The target is a helix-turn-helix domain-containing protein from Hyphomicrobiales.

Target sequence: MSANGSRPVANTVADVLRRVGISRTKFYQEINAGRLKARKIGSKTIVLETDLQAYLDALPPYDGRAE

Starting nanobody, numbered sequentially rather than by an antibody scheme: QVQLQESGGGLVQAGGSLRLSCAASERSSRLLSMGWFRQGPGKEREFAAAIRLRSGITYYADSVKGRFTISRDNDKNTVYLQMNSLKPDDTAVYYCAAAERVVTYETATPSNFEYWGQGTQVTVSS

The two are predicted to dock like this:
């Protein structure tokens, strides 16, 4: 038990914006479009890591231009 | 915790090739980007190459573009840096790095990577 075995299974909105590199506006657009699945814990919006990974897997292919 | 282990460094003649490998200690879906940085004598650590693990999109520093190729093996959480046409100026300690975020050309900086290997020396003799 010397290592912390707990990994975050949920992301806050701020976590998603930072990790994906999108604006808050784009985040809610993706939620409203049903492409990104979010959940509530009380008043807080979260994205489960598995749902974030599914979202990333479903993104359209890049058109060959490096970002 | 993610641990990164580099291998493949060494001494090589100018014009030669080396292939570096970096293995993550565990498969972690939280890792979104991996890359290579290098630090030459008396210089600051600088970006060399990065890859987005899911999409495979790659980025290169101008100084290595066309000579270095980063690639990945998603089954093993391993990335490779194929270094061709090596020059003495490529002499550096090469560090593998990994991040829990996607990176772009502008954000491929050391502060955006959470995990670092210990480094492997690459020396290119004339």
């Amino acid at each position: 038990m010397s290592a912390n075995g707990s990994r975050p299974v949920a992301n806050t909105v701020a976590d998603v914006l930072r990790r994906v590199g999108i604006s808050r506006t784009k985040f809610y657009q993706e939620i409203n479009a049903g492409r990104l699945k979010a959940r509530k814990i009380g008043s807080k919006t979260i994205v489960l890591e598995t749902d974030l990974q599914a979202y990333l897997d479903a993104l359209p292919p890049y058109d060959g231009r490096a970002e | 915790q993610v641990q990164l282990q580099e291998s493949g460094g060494g001494l090589v003649q100018a014009g030669g090739s080396l292939r570096l490998s970096c293995a993550a200690s565990e498969r972690s879906s939280r890792l979104l980007s991996m890359g290579w940085f290098r630090q030459g004598p008396g210089k600051e650590r600088e970006f060399a190459a990065a890859i987005r693990l899911r999409s495979g999109i790659t980025y290169y520093a101008d100084s290595v573009k066309g000579r270095f190729t980063i690639s990945r093996d998603n089954d093993k959480n391993t990335v490779y840096l194929q270094m061709n046409s090596l020059k003495p100026d490529d002499t550096a300690v090469y560090y593998c790095a990994a991040a829990e975020r996607v990176v772009t050309y502008e954000t491929a900086t050391p502060s955006n990577f959470e995990y670092w290997g210990q480094g492997t020396q690459v020396t290119v003799s004339s």

All structures and binding outcomes here are computed predictions, and none has been checked by experiment.

Trial 1 introduces p.Arg54Tyr + p.Ile57Arg + p.Glu100Phe + p.Glu114Asp, two mutations in CDR2 and two in CDR3. The starting nanobody, our initial working design, cannot be placed reliably on the target, so the old residues have no assignable contacts. The combination is predicted to weaken binding. Its placement is also uncertain, and no single mutation can be blamed.

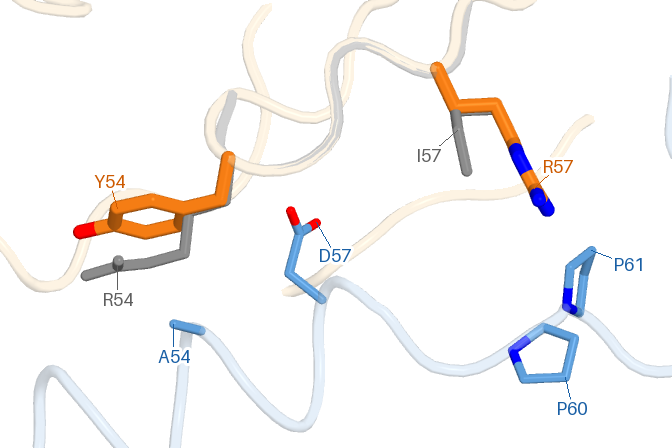
Binder p.Arg54Tyr + p.Ile57Arg near target Ala54, Asp57, Pro60 and Pro61, with the old binder overlaid on the new pose, old side chains gray, new ones orange and target residues blue. Each close-up shows one of several predicted models, with close polar atoms joined by dashes; a bond that most other predictions lack is treated as absent in the text.

Trial 2, p.Arg101Tyr, replaces a CDR3 arginine of unknown contacts with a neutral aromatic ring. Predicted binding is reduced, and without a dependable pose there is no structural explanation.

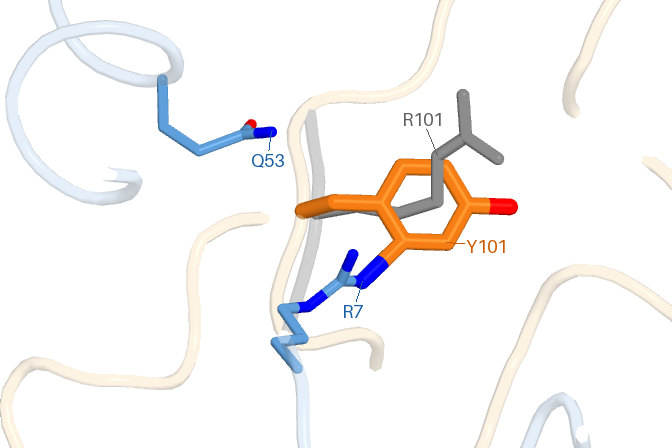
Binder p.Arg101Tyr, overlaid on the new pose, with target Arg7 and Gln53.

In trial 3, p.Glu100Gly removes the neighboring acidic side chain, whose partners are equally unknown. The result is a predicted loss. Glycine loosens a loop, but the complex is too uncertain to show whether that matters.

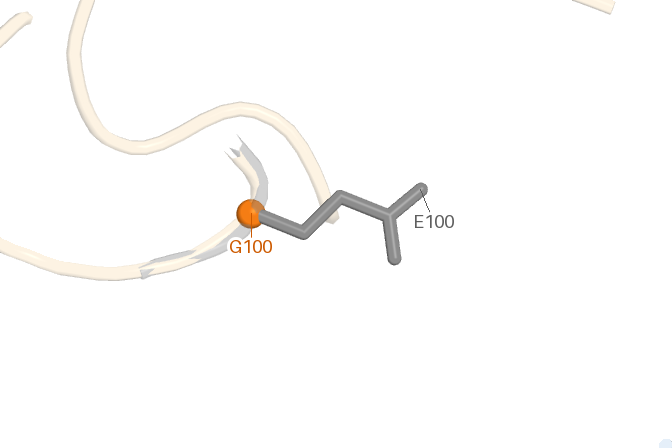
Binder p.Glu100Gly, overlaid on the new pose, with no target residue in range.

Trial 4 moves to the end of CDR2, where p.Tyr59Asp exchanges a ring with no established partner for a short acid. This is predicted to weaken binding, and the docking remains unresolved.

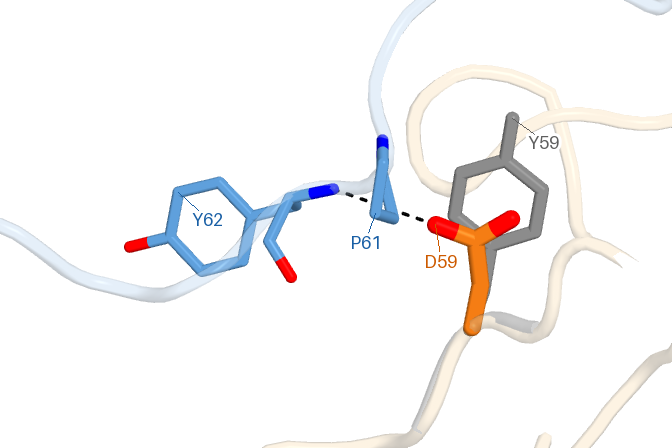
Binder p.Tyr59Asp, overlaid on the new pose, with target Pro61 and Tyr62.

Trial 5 makes p.Val102His in CDR3, putting a larger, polar ring in place of a valine whose contacts are undefined. Predicted binding is reduced, with no trustworthy contacts to say why.

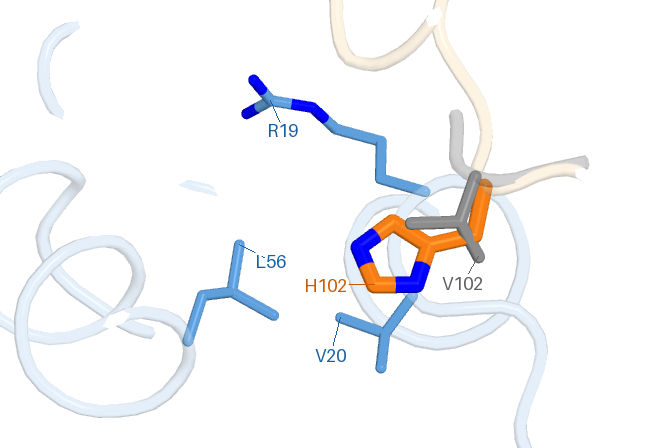
Binder p.Val102His with target Arg19, Val20 and Leu56.

With p.Glu100Val, trial 6 gives the unplaced CDR3 glutamate a branched, hydrophobic replacement. It is a predicted loss, again without a settled pose. Neither way of removing this charge has helped.

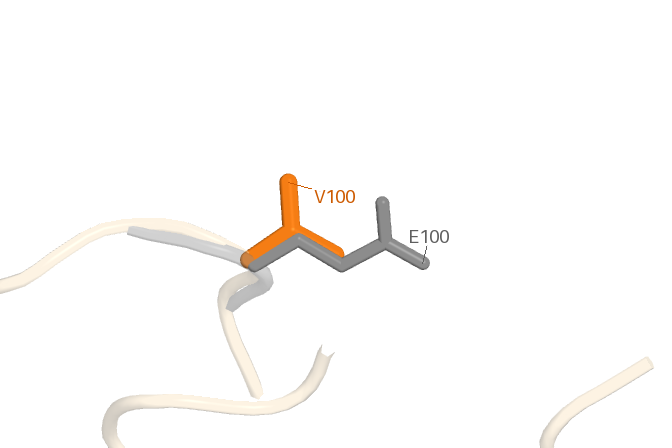
Binder p.Glu100Val, overlaid on the new pose, with no target residue in range.

Trial 7, p.Val102Gly, strips away the CDR3 valine's side chain, still without known partners. The mutation is predicted to weaken binding, and the complex stays ill defined. Valine outperforms both a larger and a smaller residue, perhaps because its size and hydrophobicity suit the position.

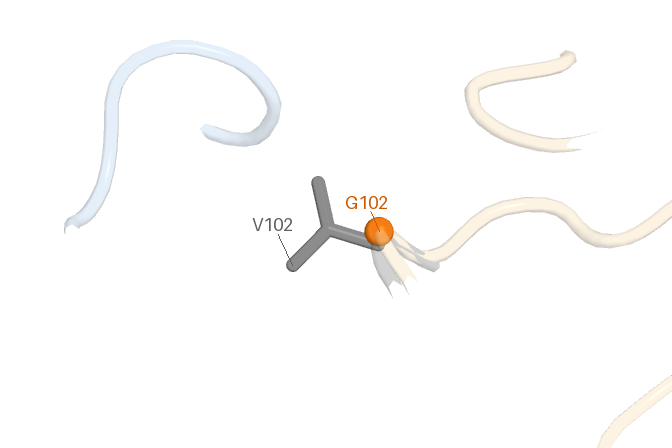
Binder p.Val102Gly, overlaid on the new pose, with no target residue in range.

In trial 8, p.Ile57Lys swaps a CDR2 isoleucine with no assigned contacts for a long, positively charged residue. Predicted binding is improved, and this becomes the working design. A credible pose now emerges, with Lys57 lying against target Tyr62 in the C-terminal loop. Lysine's methylene chain can rest on an aromatic ring while its charge stays solvated, which may explain the preference.

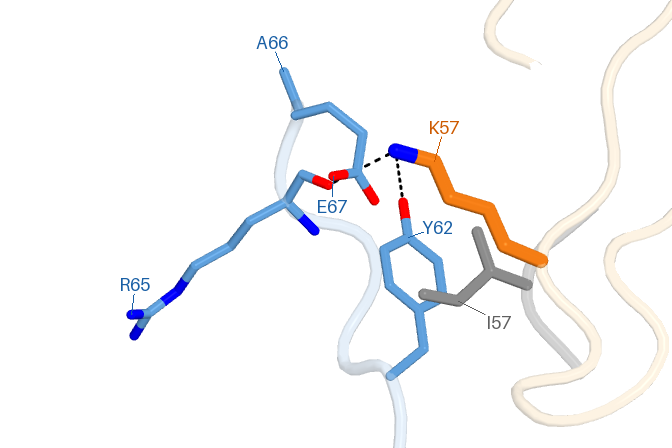
Binder p.Ile57Lys with target Tyr62, Arg65, Ala66 and Glu67.

Trial 9 makes p.Ser29Arg in CDR1, where the serine's backbone hydrogen-bonds to Gln53 on a target helix. The outcome is a predicted gain, and the mutation is carried forward. Arg29 keeps that bond, lays its side chain against target Gln53 and forms a salt bridge with target Asp57. Those two residues are a helical turn apart, and arginine's length probably lets it use both.

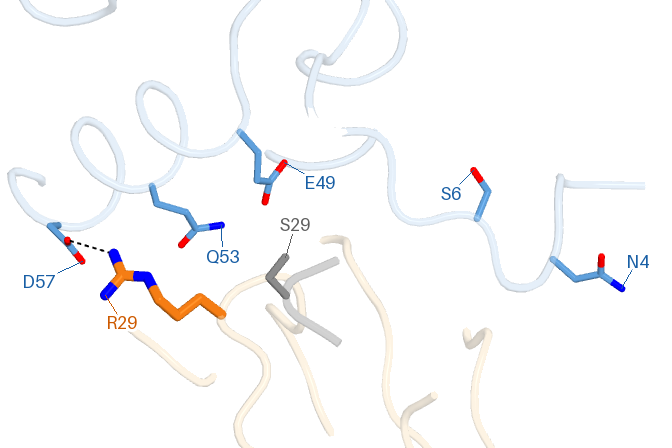
Binder p.Ser29Arg with target Asn4, Ser6, Glu49, Gln53 and Asp57.

Trial 10 changes the next CDR1 residue with p.Arg30Trp. Arg30 touches target Arg7 and Glu49, forms a salt bridge with the latter and hydrogen-bonds to the backbone of target Pro8. Its own backbone bonds to target Arg19, although its charge sits close to both target arginines. Predicted binding is sharply reduced. The nanobody no longer docks convincingly, plausibly because a rigid, neutral indole cannot reproduce that polar network.

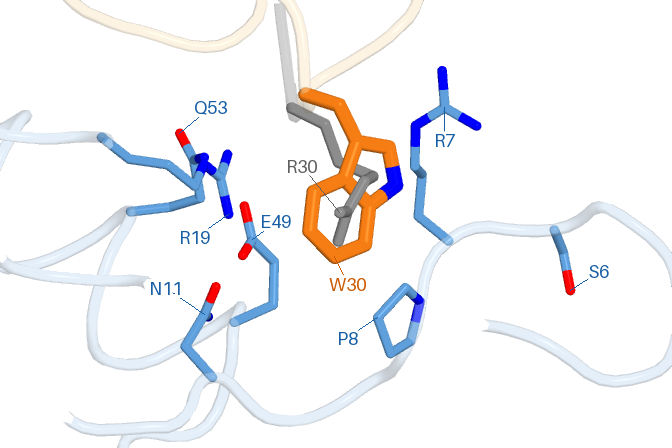
Binder p.Arg30Trp with target Ser6, Arg7, Pro8, Asn11, Arg19, Glu49 and Gln53.

Trial 11 combines p.Arg29Ser + p.Lys57Arg + p.Val102Thr + p.Tyr115Arg. Arg29 engages target Gln53 and Asp57, and Lys57 meets target Tyr62. In CDR3, Val102 rests on target Val20 and pairs backbone to backbone with target Arg19, while Tyr115 only grazes target Arg7. Together they give a large predicted loss, and the pose dissolves. Serine gives up the salt bridge and threonine makes a hydrophobic contact more polar, but their effects cannot be separated from the others.

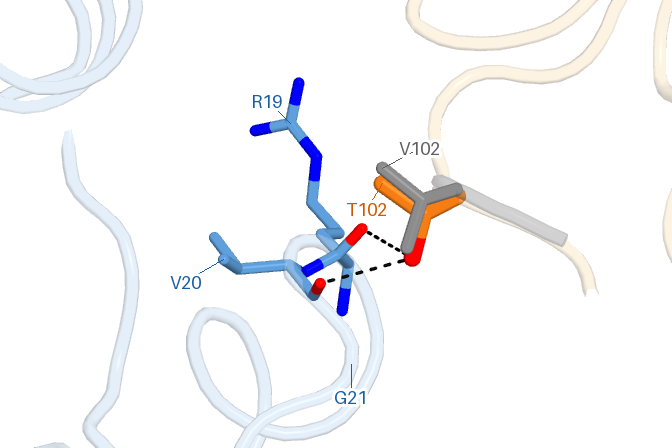
Binder p.Val102Thr with target Arg19, Val20 and Gly21.

In trial 12, p.Arg30Val puts a small hydrophobe in place of the arginine that reaches target Pro8 and Glu49. This is predicted to weaken binding severely, and no reliable pose survives. Since valine and tryptophan both fare badly, bulk alone is an unlikely explanation; arginine's reach and polar tip seem to matter.

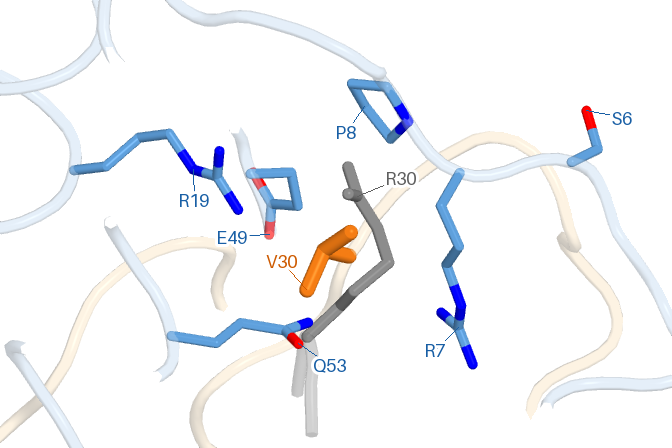
Binder p.Arg30Val with target Ser6, Arg7, Pro8, Arg19, Glu49 and Gln53.

Trial 13 takes p.Lys57Arg by itself, changing the residue that leans on target Tyr62. Predicted binding is essentially unchanged, so lysine stays. Arginine preserves the contact and adds a hydrogen bond to the tyrosine, without evident benefit. Either long cation appears to serve, making this mutation an unlikely sole cause of the loss in trial 11.

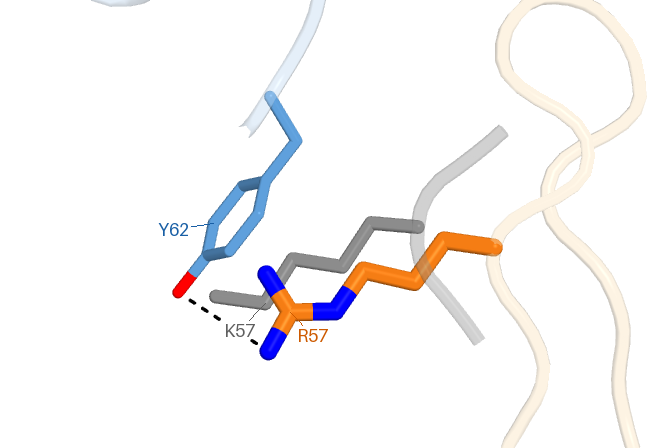
Binder p.Lys57Arg with target Tyr62.

Trial 14, p.Leu32Ile, alters a CDR1 leucine that sits against target Arg19 and Leu56. The swap is a predicted loss. Ile32 touches only target Leu56, and the pose shifts. Binder Arg29 loses its side-chain contacts with target Gln53 and Asp57, while binder Arg54 moves off target Leu56 to lie against that pair. Branching next to the backbone probably leaves isoleucine less able to span both of leucine's partners.

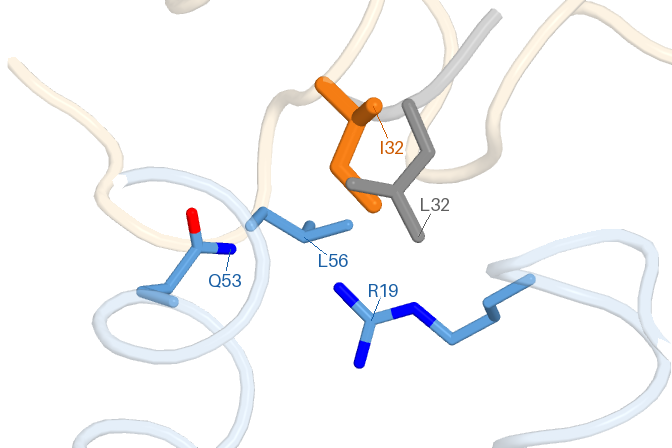
Binder p.Leu32Ile with target Arg19, Gln53 and Leu56.

Trial 15 applies p.Arg29Asn to the arginine spanning target Gln53 and Asp57. Predicted binding is reduced. Asn29 keeps only the backbone bond to target Gln53, and binder Arg54 again settles against the vacated pair. As the pose shifts, binder Arg30, Lys57 and Arg101 lose their packing with target Glu49, Tyr62 and Arg18, respectively. Like serine, asparagine is short and neutral, so the missing salt bridge is a likely cause.

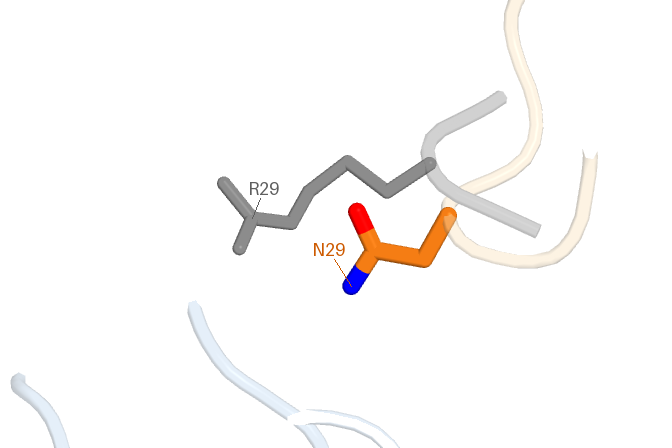
Binder p.Arg29Asn, overlaid on the new pose, with no target residue in range.

Trial 16 brings together p.Leu32Met + p.Arg54Tyr + p.Ser55Asp + p.Tyr105Ser. Leu32 contacts target Arg19 and Leu56. In CDR2, Arg54 hydrogen-bonds to target Gln53, touches target Leu56 and forms a salt bridge with target Asp57, while Ser55 just brushes target Tyr62. Tyr105 in CDR3 has no consistent partner. The set is predicted to strengthen binding greatly, and all four mutations enter the working design.

Met32 keeps leucine's partners, and Ser105 makes no lasting contact. Tyr54 covers target Val20, Leu56 and Leu59 and hydrogen-bonds to the Val20 backbone. Asp55 nestles against target Pro61 and Tyr62, pairing main chains with the latter. The pose shifts, costing binder Arg30 its packing with target Glu49, binder Arg101 its contact with target Arg19, and binder Glu114 a salt bridge with target Arg18. Better hydrophobic burial and a closer fit to the target loop may outweigh those losses, though no mutation can take individual credit. Tyr54 also appeared in trial 1, so its setting probably matters.

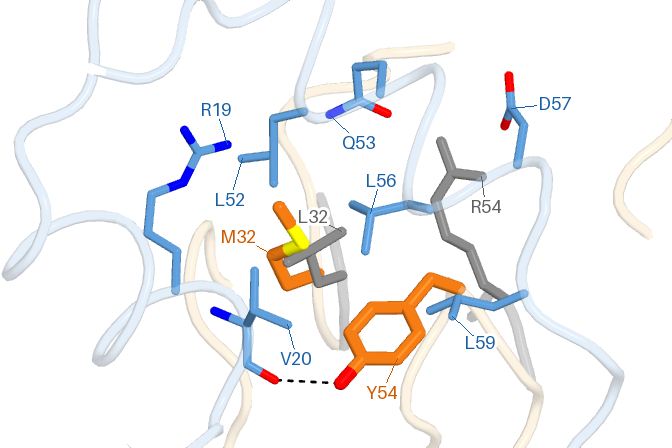
Binder p.Arg54Tyr + p.Leu32Met with target Arg19, Val20, Leu52, Gln53, Leu56, Asp57 and Leu59.

Trial 17 makes p.Lys57Arg in this new setting, where the lysine touches target Tyr62 and Glu67 and forms a salt bridge with the latter. There is no appreciable change in predicted binding, and lysine is retained. Arginine keeps both the ring contact and the salt bridge, suggesting that length and positive charge are what count.

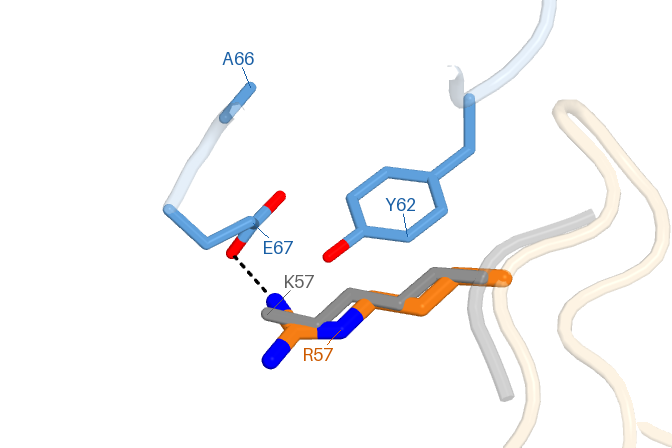
Binder p.Lys57Arg with target Tyr62, Ala66 and Glu67.

In trial 18, p.Tyr54Ile replaces the ring that covers target Val20, Leu56 and Leu59 and bonds to the Val20 backbone. A large predicted loss follows. Ile54 reaches only target Leu56, and a regained contact between binder Arg101 and target Arg19 does not compensate. Hydrophobicity alone seems insufficient, since tyrosine offers both a broad ring and a hydroxyl that can satisfy the target's backbone.

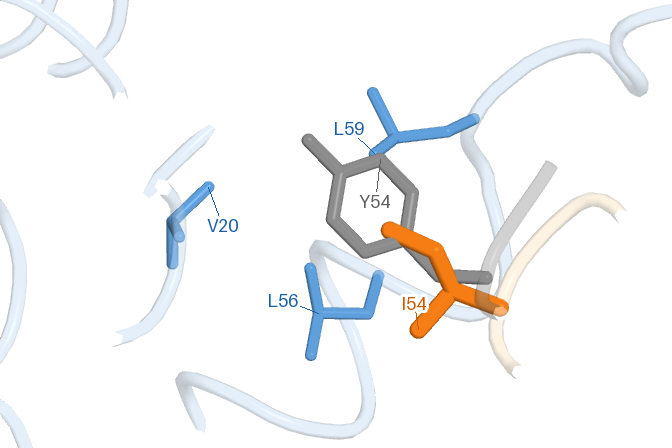
Binder p.Tyr54Ile with target Val20, Leu56 and Leu59.

Trial 19 introduces p.Met32Tyr + p.Lys57Glu + p.Arg101Glu + p.Val102His. Met32 touches target Arg19 and Leu56, Lys57 engages target Tyr62 and Glu67, Arg101 lies against the like-charged target Arg18, and Val102 meets target Arg19 and Val20. Predicted binding is greatly reduced, and the nanobody cannot be placed with any assurance. Binder Glu57 could repel target Glu67, and the two new rings could crowd the interface. Any benefit from reversing the charge at binder position 101 is impossible to isolate.

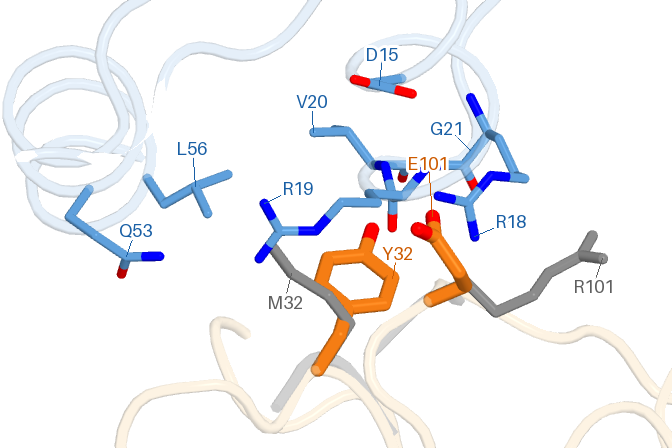
Binder p.Arg101Glu + p.Met32Tyr, laid onto the earlier pose, with target Asp15, Arg18, Arg19, Val20, Gly21, Gln53 and Leu56.

The best design overall is that of trial 16, carrying p.Ser29Arg + p.Leu32Met + p.Arg54Tyr + p.Ser55Asp + p.Ile57Lys + p.Tyr105Ser. It is predicted to bind far better than the starting nanobody, although its modelled interface is only moderately confident.

Final sequence: QVQLQESGGGLVQAGGSLRLSCAASERSRRLMSMGWFRQGPGKEREFAAAIRLYDGKTYYADSVKGRFTISRDNDKNTVYLQMNSLKPDDTAVYYCAAAERVVTSETATPSNFEYWGQGTQVTVSS

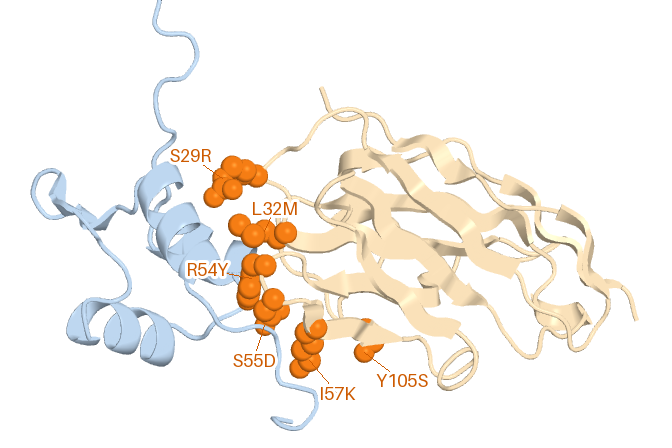
The final complex, with the target pale blue, the binder pale orange and side chains that differ from the start as orange spheres.

The predictions favor a binder that covers the target's hydrophobic Val20, Leu56 and Leu59, with long cations on either side. Binder position 54 is best served by tyrosine, with its ring and hydroxyl, and position 32 by leucine or methionine spanning target Arg19 and Leu56. Binder position 29 prefers arginine for target Gln53 and Asp57, while position 57 accepts lysine or arginine for target Tyr62 and Glu67.

Backbone hydrogen bonds complete the interface, from binder Asp55 to target Tyr62 and from binder Arg30, Glu100 and Val102 to target Arg19. Val102 also supplies a compact hydrophobe for target Val20. Binder Arg30 and Arg101 are worth keeping despite nearby positive charges, although their single substitutions were tested only in earlier designs. In the binder, the predictions argue against short neutral residues at 29, hydrophobic replacements at 30, isoleucine at 32 or 54, glycine or valine at 100, and glycine or histidine at 102.